The target is the bacterial endoribonuclease YbeY.

Target sequence: MEIDFALINEAAGFNEDYTDDYRSIINEAAKQLGIEEDLELSCILVDDSKIHEINKEYRKIDRATDVISFALEDNEQFYVPGMPRSIGDIFISVDHAKVQAEEYGHDLKREMCFLFTHGLLHLLGFDHMIEEDEIQMIAMQKSILDALNITRR

Starting minibinder sequence: SRFRRFLIRRRPKIAARFEQVFRYLIRQFRNAKTEEEKEKWLEKLELLAPMARRYAKLWLFLLRQ

The two are predicted to dock like this:
Amino acid sequence: MEIDFALINEAAGFNEDYTDDYRSIINEAAKQLGIEEDLELSCILVDDSKIHEINKEYRKIDRATDVISFALEDNEQFYVPGMPRSIGDIFISVDHAKVQAEEYGHDLKREMCFLFTHGLLHLLGFDHMIEEDEIQMIAMQKSILDALNITRR
Amino acid sequence: SRFRRFLIRRRPKIAARFEQVFRYLIRQFRNAKTEEEKEKWLEKLELLAPMARRYAKLWLFLLRQ
């Protein structure tokens, strides 16, 4: 399995690069979900102002949020067995992540990885597999991150 | 900007994906043996254009910023 992944930072003043961590998360998620196809996706880091605009324009929700996923495989018609999968794009607000990391008492990297894993599972349609059970969603996110030791400190 | 260059390069990848899916669905429709199967594939084909339009609109919105 090959991963074609791009991480683009559009959040002014933010200098962290999680590309290697995010590639590890994609690989581990694919392992735990039994995905054998090549995957293509992107993640764009933005500020609250930008994610607010995206949320308002595309979801008609007039507020910022922490993560937005644009899944190309939103319905099963676009999953083609044996073909490489372009699964979509994830937008993460660094501003929301900073507040949430401080609130929960963990470092920013852990929060950024948690949000990415959440968006990734939505791109992969995991929420559909578990009939929108939030507890199972969080459990899968934790399982992936624990396997990568991203739960430290 | 790096973001604008990223969007420009991503455009052909997304277009190629929709083309691959379109070709696959057409092949399945053509090879289907029953009217029920043909209708199933036709319904999937009908959903492709709205999804392509939604994604293109997002992409154009991002480029205008």

Every structure here was computed, and every statement about binding is inferred from those models rather than measured.

## Q65K

The first variant put lysine at the binder's C-terminus with Q65K, and predicted affinity stayed about the same. Neither it nor the starting design settled into a reliable position on the target, so there were no contacts to compare. The starting design remained the reference, the design that a new variant had to beat.

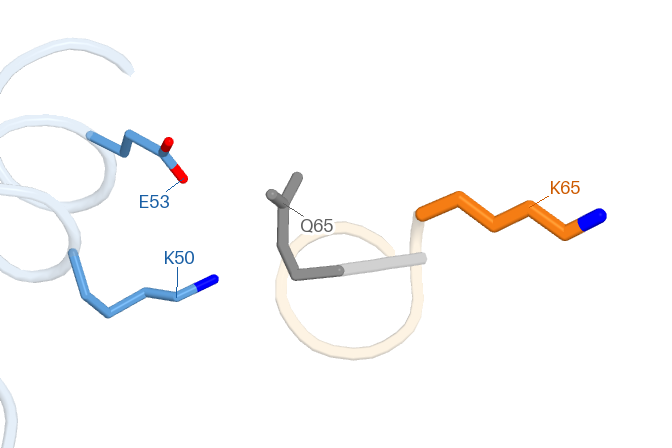
Q65K near target Lys50 and Glu53, with the old side chain in gray, the new one in orange and target residues in blue. Only one of the repeated predictions is pictured each time, with dashes for its possible hydrogen bonds; the text counts only contacts that most of the models share.

## M51Y and F61R

Pairing M51Y with F61R in the binder's second helix gave a poorer predicted binder. The mutations replaced two hydrophobic side chains with a more polar aromatic and a charged one. With the placement still uncertain, the loss could not be traced to a contact or to either mutation alone.

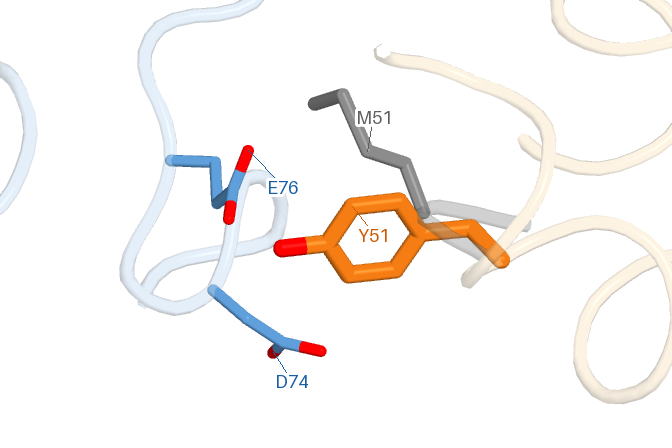
M51Y with target Asp74 and Glu76, the old binder overlaid on the new pose.

## F3R and L48K

With F3R in the first helix and L48K in the second, the modelled interaction got weaker. Both traded a greasy side chain for a positive charge. That may have removed useful hydrophobic surface, but no dependable docking emerged to confirm it.

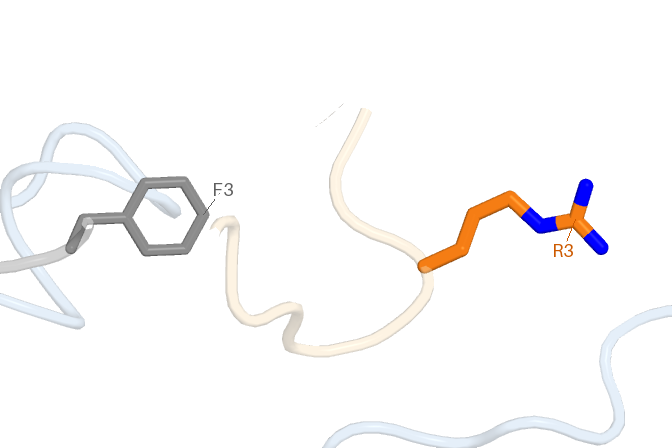
F3R with the old binder overlaid on the new pose and no target residue close enough to draw.

## R17P

The predicted effect of R17P, in the binder's first helix, was negative. Proline lacks the backbone NH that helical hydrogen bonding needs, so it may have disturbed the helix. The complex remained too uncertain to offer a contact-based explanation.

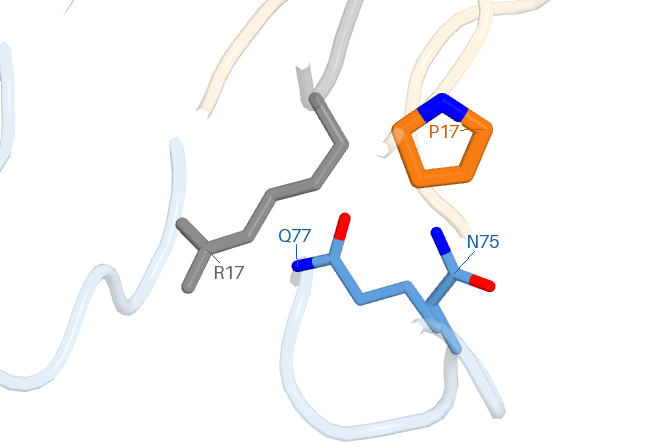
R17P with target Asn75 and Gln77, the old binder overlaid on the new pose.

## F6T

F6T, also in the first helix, came out behind in the prediction. Threonine is smaller and more polar than phenylalanine and less comfortable in a helix. Any of these differences could have mattered, since neither design had a well-defined interface.

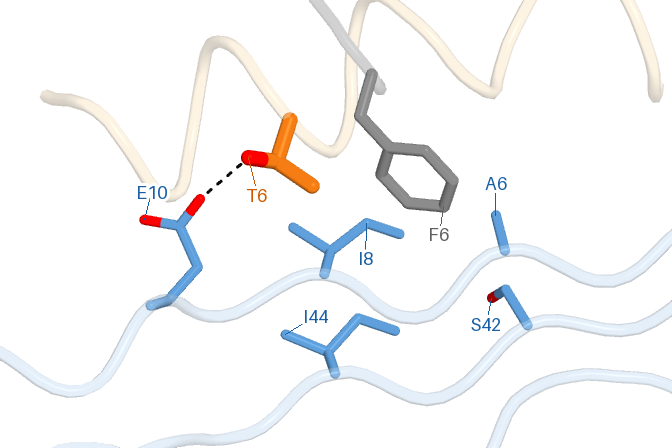
F6T beside target Ala6, Ile8, Glu10, Ser42 and Ile44.

## F6V

Predicted affinity also fell with F6V, and the binder's position stayed unresolved. Valine resembles threonine in shape but has no hydroxyl, so polarity alone was an unlikely explanation for both losses. More plausibly, binder Phe6 offered useful bulk, or its helix disliked side chains that branch next to the backbone.

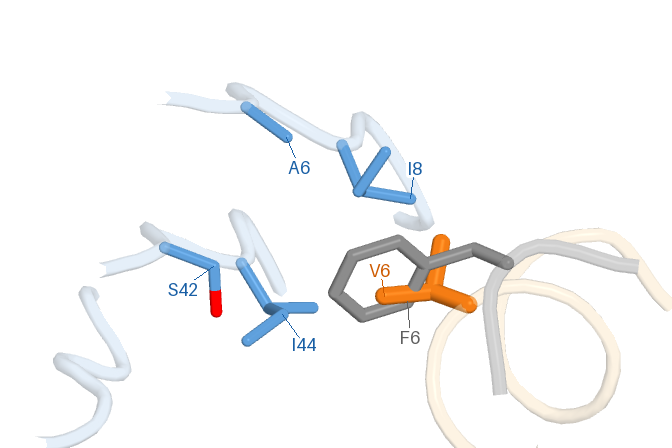
F6V beside target Ala6, Ile8, Ser42 and Ile44.

## L25R

L25R, in the first helix, produced a better predicted binder and became the new reference. Where the leucine design had no settled placement, this one docked with binder Arg25 hydrogen bonded to the backbone of target Gln77, in a long loop. Arginine can reach out and donate hydrogen bonds as leucine cannot, which may have helped fix the binder in place.

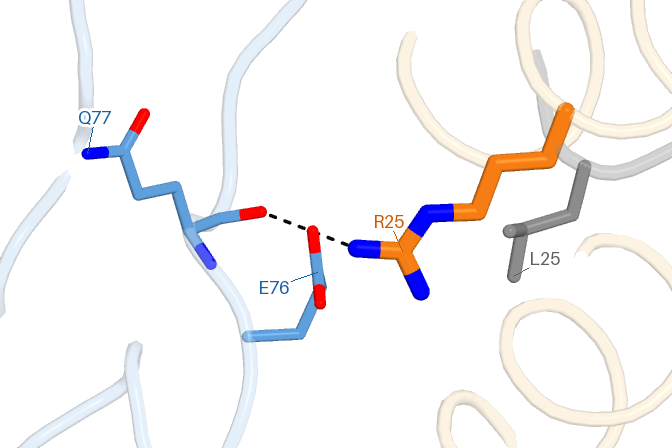
L25R alongside target Glu76 and Gln77.

## F18L and F61I

The next variant added F18L and F61I to the Arg25 reference, and predicted affinity fell. In the first helix, binder Phe18 had rested against target Leu72 and Phe78, whereas leucine reached only Phe78. In the second, binder Phe61 had lain along target Glu53, Ile54 and Glu57, and isoleucine lost Ile54.

Elsewhere, binder Tyr55 gained a hydrogen bond to the backbone of target Phe70, while binder Lys57 came close to the like-charged target Lys60. Reduced hydrophobic coverage was a plausible cause of the decline, though the two mutations' shares could not be separated.

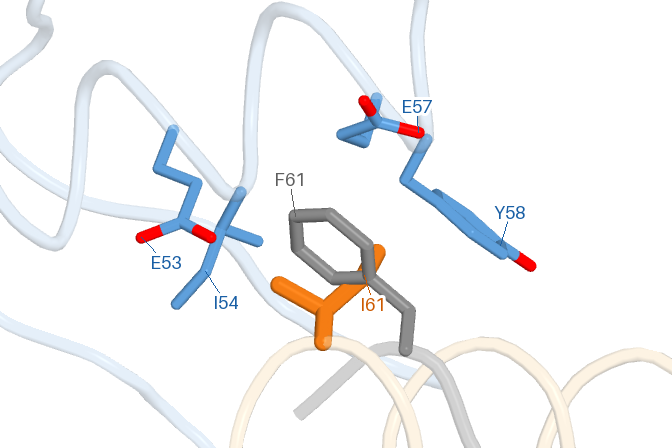
F61I with target Glu53, Ile54, Glu57 and Tyr58.

## Q20D

Q20D made the modelled interaction much weaker. Gln20, in the binder's first helix, had leaned on target Met83, but with aspartate the binder no longer docked reliably. A short, charged side chain was probably a poor neighbor for methionine, and aspartate is also less favorable in a helix.

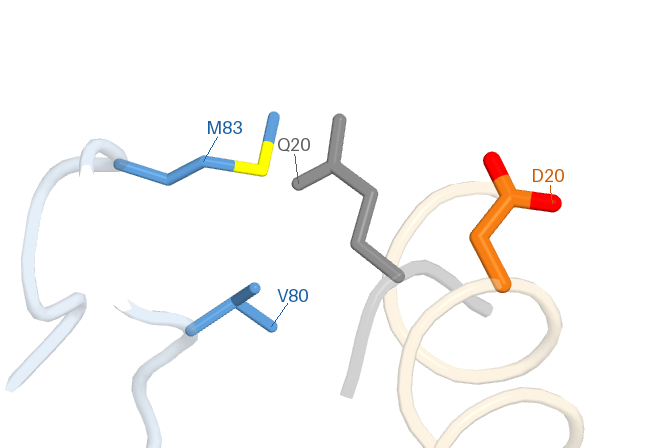
Q20D with target Val80 and Met83, the variant overlaid on the earlier design's pose.

## K44V

K44V came out far behind in the prediction. Lys44, in the binder's second helix, had lain against target Glu76 and formed a salt bridge with it. Valine has neither the charge nor the reach for that pairing, which may explain why the whole placement became uncertain.

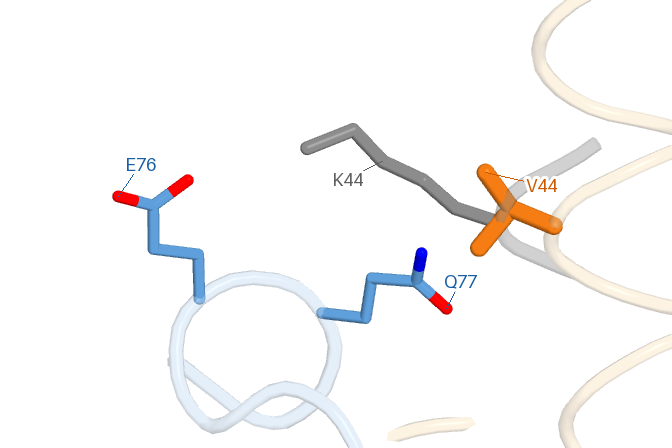
K44V near target Glu76 and Gln77.

## Q20Y

A tyrosine at binder position 20, Q20Y, had a negative predicted effect, though a smaller one than aspartate. The defined docking disappeared again, and with it any clear contact to target Met83. Since both a small acid and a large ring lost out, the site seemed to suit glutamine's slim, flexible, neutral side chain.

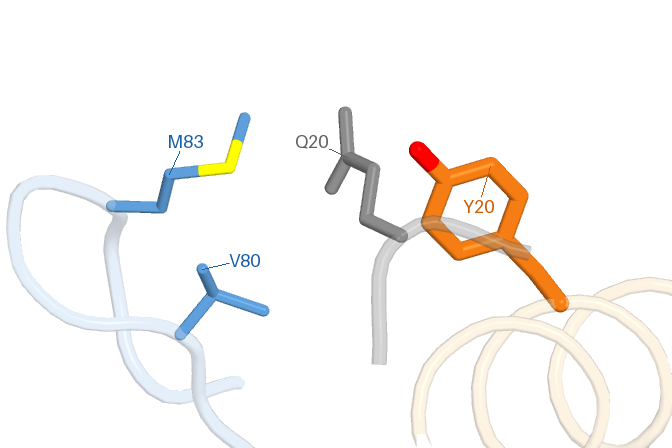
Q20Y with target Val80 and Met83, the variant overlaid on the earlier design's pose.

## W59K

Predicted affinity fell sharply with W59K in the second helix. Binder Trp59 had only grazed target Asp89, and lysine might have seemed a natural partner for that acid, yet the variant had no trustworthy placement. So light a contact did not explain so large a loss. The tryptophan may have been supporting the binder's own structure or neighboring interface residues.

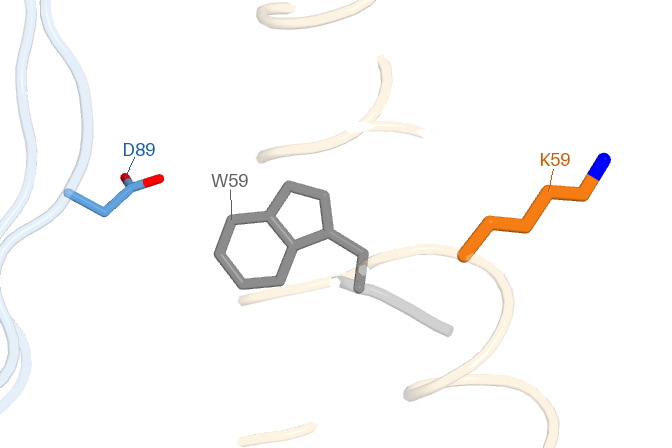
W59K with target Asp89, the variant overlaid on the earlier design's pose.

## F3A

Trimming the binder's Phe3 with F3A gave a poorer predicted binder. Alanine kept both the contact with target Glu10 and the backbone hydrogen bond to it, but could not reach target Ile44. Binder Phe6 also lost Ile44, and binder Arg17 lost target Ser86, while binder Val21 gained target Val80. The pattern suggested that the ring at position 3 helped hold the start of the helix against the target's hydrophobic strand surface.

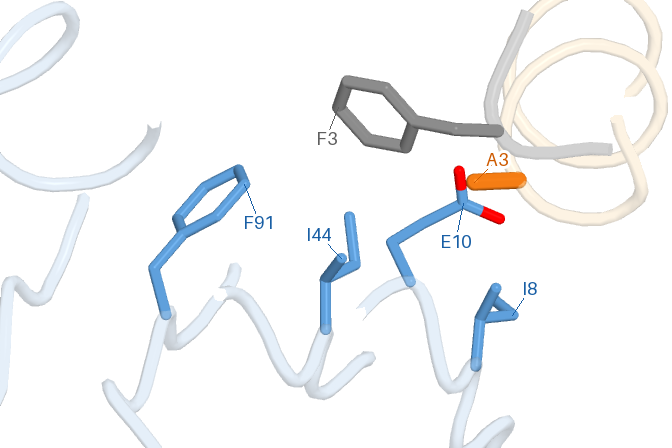
F3A among target Ile8, Glu10, Ile44 and Phe91.

## K44Y

The modelled interaction got weaker with K44Y, although less so than with valine. Tyrosine is longer than valine but also uncharged, and the binder again lost its defined position along with the salt bridge to target Glu76. Together, the two variants pointed to positive charge as the likely asset of binder Lys44.

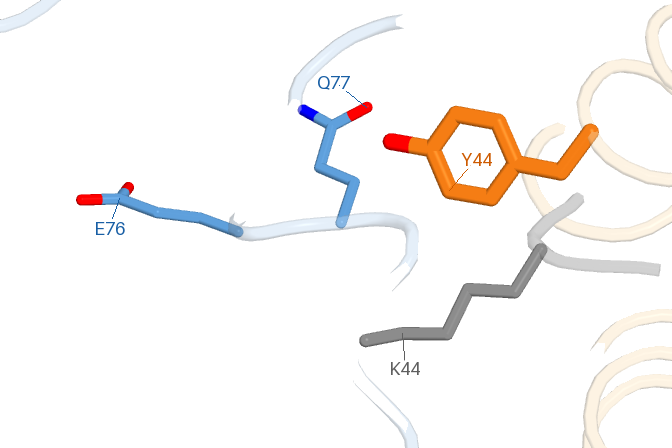
K44Y near target Glu76 and Gln77.

## P12E and L58F

Combining P12E in the first helix with L58F in the second made predicted affinity rise sharply. Binder Leu58 had touched target Tyr58 and Phe70. The larger phenylalanine kept both and extended to Ile54 and Phe91, a largely aromatic patch well suited to a flat hydrophobic ring. Neither proline nor glutamate at position 12 made a consistent target contact, though removing proline may have eased the first helix.

The surrounding contacts shifted too. Binder Arg10 settled against target Leu41 and Ser42, and binder Val21 moved from target Tyr79 to Val80. Binder Lys13 lost its salt bridge to target Glu40, and binder Met51 lost target Phe78. Neither mutation was tested alone, so the credit belonged to the pair, and both joined Arg25 in the new reference.

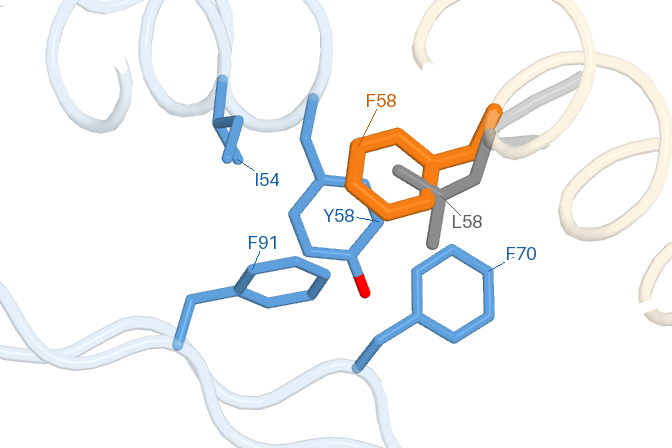
L58F among target Ile54, Tyr58, Phe70 and Phe91.

## I14M

I14M, in the first helix, fell behind the new reference in the prediction. Binder Ile14 had sat against target Leu72, while methionine met the polar Ser86 instead. Binder Phe18 lost Leu72 as well, binder Arg10 lost target Leu41, and binder Phe6 shifted from target Ala6 to Ser42. The salt bridge between binder Lys13 and target Glu40 returned, but apparently could not make up for the lost hydrophobic contacts.

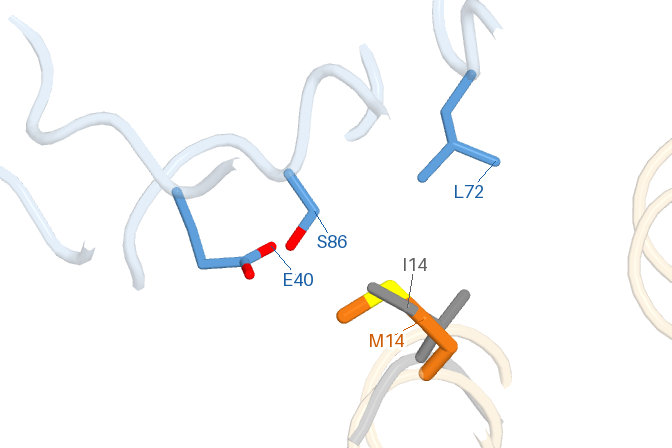
I14M with target Glu40, Leu72 and Ser86.

## P50R

The predicted effect of P50R was positive, and this variant became the reference. Neither residue at this second-helix position held a lasting contact with the target, so the benefit was probably indirect. Replacing proline may have let the helix sit better, and the added charge may have suited the acidic target. Nearby, binder Leu47 gained contact with target Asn75 and binder Arg54 formed a hydrogen bond to target Tyr58, while binder Arg17 lost its hydrogen bond to target Ser86.

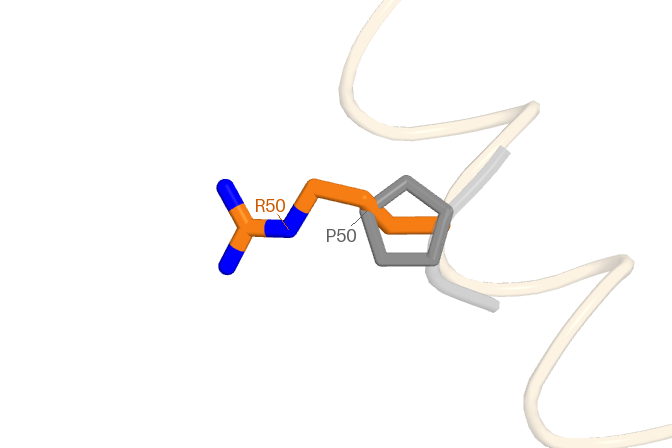
P50R, with no target residue close enough to draw.

## R54K

R54K, in the second helix, left predicted affinity essentially unchanged and was not kept. Binder Arg54 had hydrogen bonded to target Tyr58, whereas lysine lay against Tyr58 and Phe70. Binder Arg17 also gained contact with target Met83 and recovered its hydrogen bond to Ser86. These exchanges seemed to balance, suggesting that the arginine's bond to Tyr58 was replaceable.

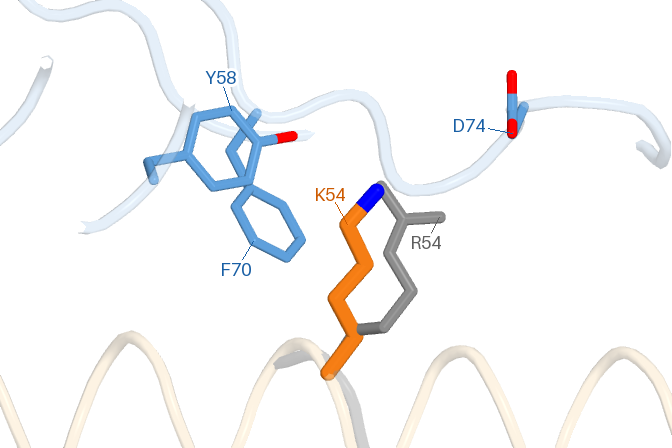
R54K with target Tyr58, Phe70 and Asp74.

## What the predictions favor

The best design overall carried P12E, L25R, P50R and L58F. It was a far better predicted binder than the start, with a confidently modelled interface.

Final sequence: SRFRRFLIRRREKIAARFEQVFRYRIRQFRNAKTEEEKEKWLEKLELLARMARRYAKFWLFLLRQ

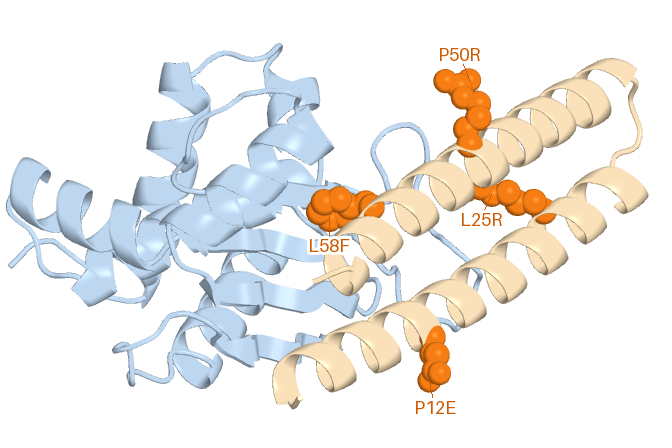
The final complex, with the target in pale blue, the binder in pale orange and side chains that differ from the start as orange spheres.

Against YbeY, the predictions favor broad hydrophobic coverage by both helices. In the first, binder Phe3 and Phe6 covered target Ile8 and Ile44, while binder Ile14 and Phe18 met target Leu72. In the second, binder Phe58 spanned target Ile54, Tyr58, Phe70 and Phe91, flanked by binder Tyr55, Trp59, Phe61 and Leu62. The evidence for large rings was most direct at positions 3, 6 and 59, since 18, 58 and 61 were changed only in pairs.

Around that surface, the models favor long, positive side chains with specific partners: binder Lys44 with target Glu76, and binder Arg25 with the backbone of target Gln77. Binder Arg10 also bridged target Glu40 and Asp89, though it was never varied. Neutral glutamine fared best at binder position 20, beside target Met83, and position 54 accepted arginine or lysine.

The predictions argue against shrinking the aromatic side chains, neutralizing Lys44, or trading hydrophobic contacts for charge simply because an acid lies nearby. They also discourage proline in these helices: adding one lowered predicted affinity, and both variants that removed one raised it.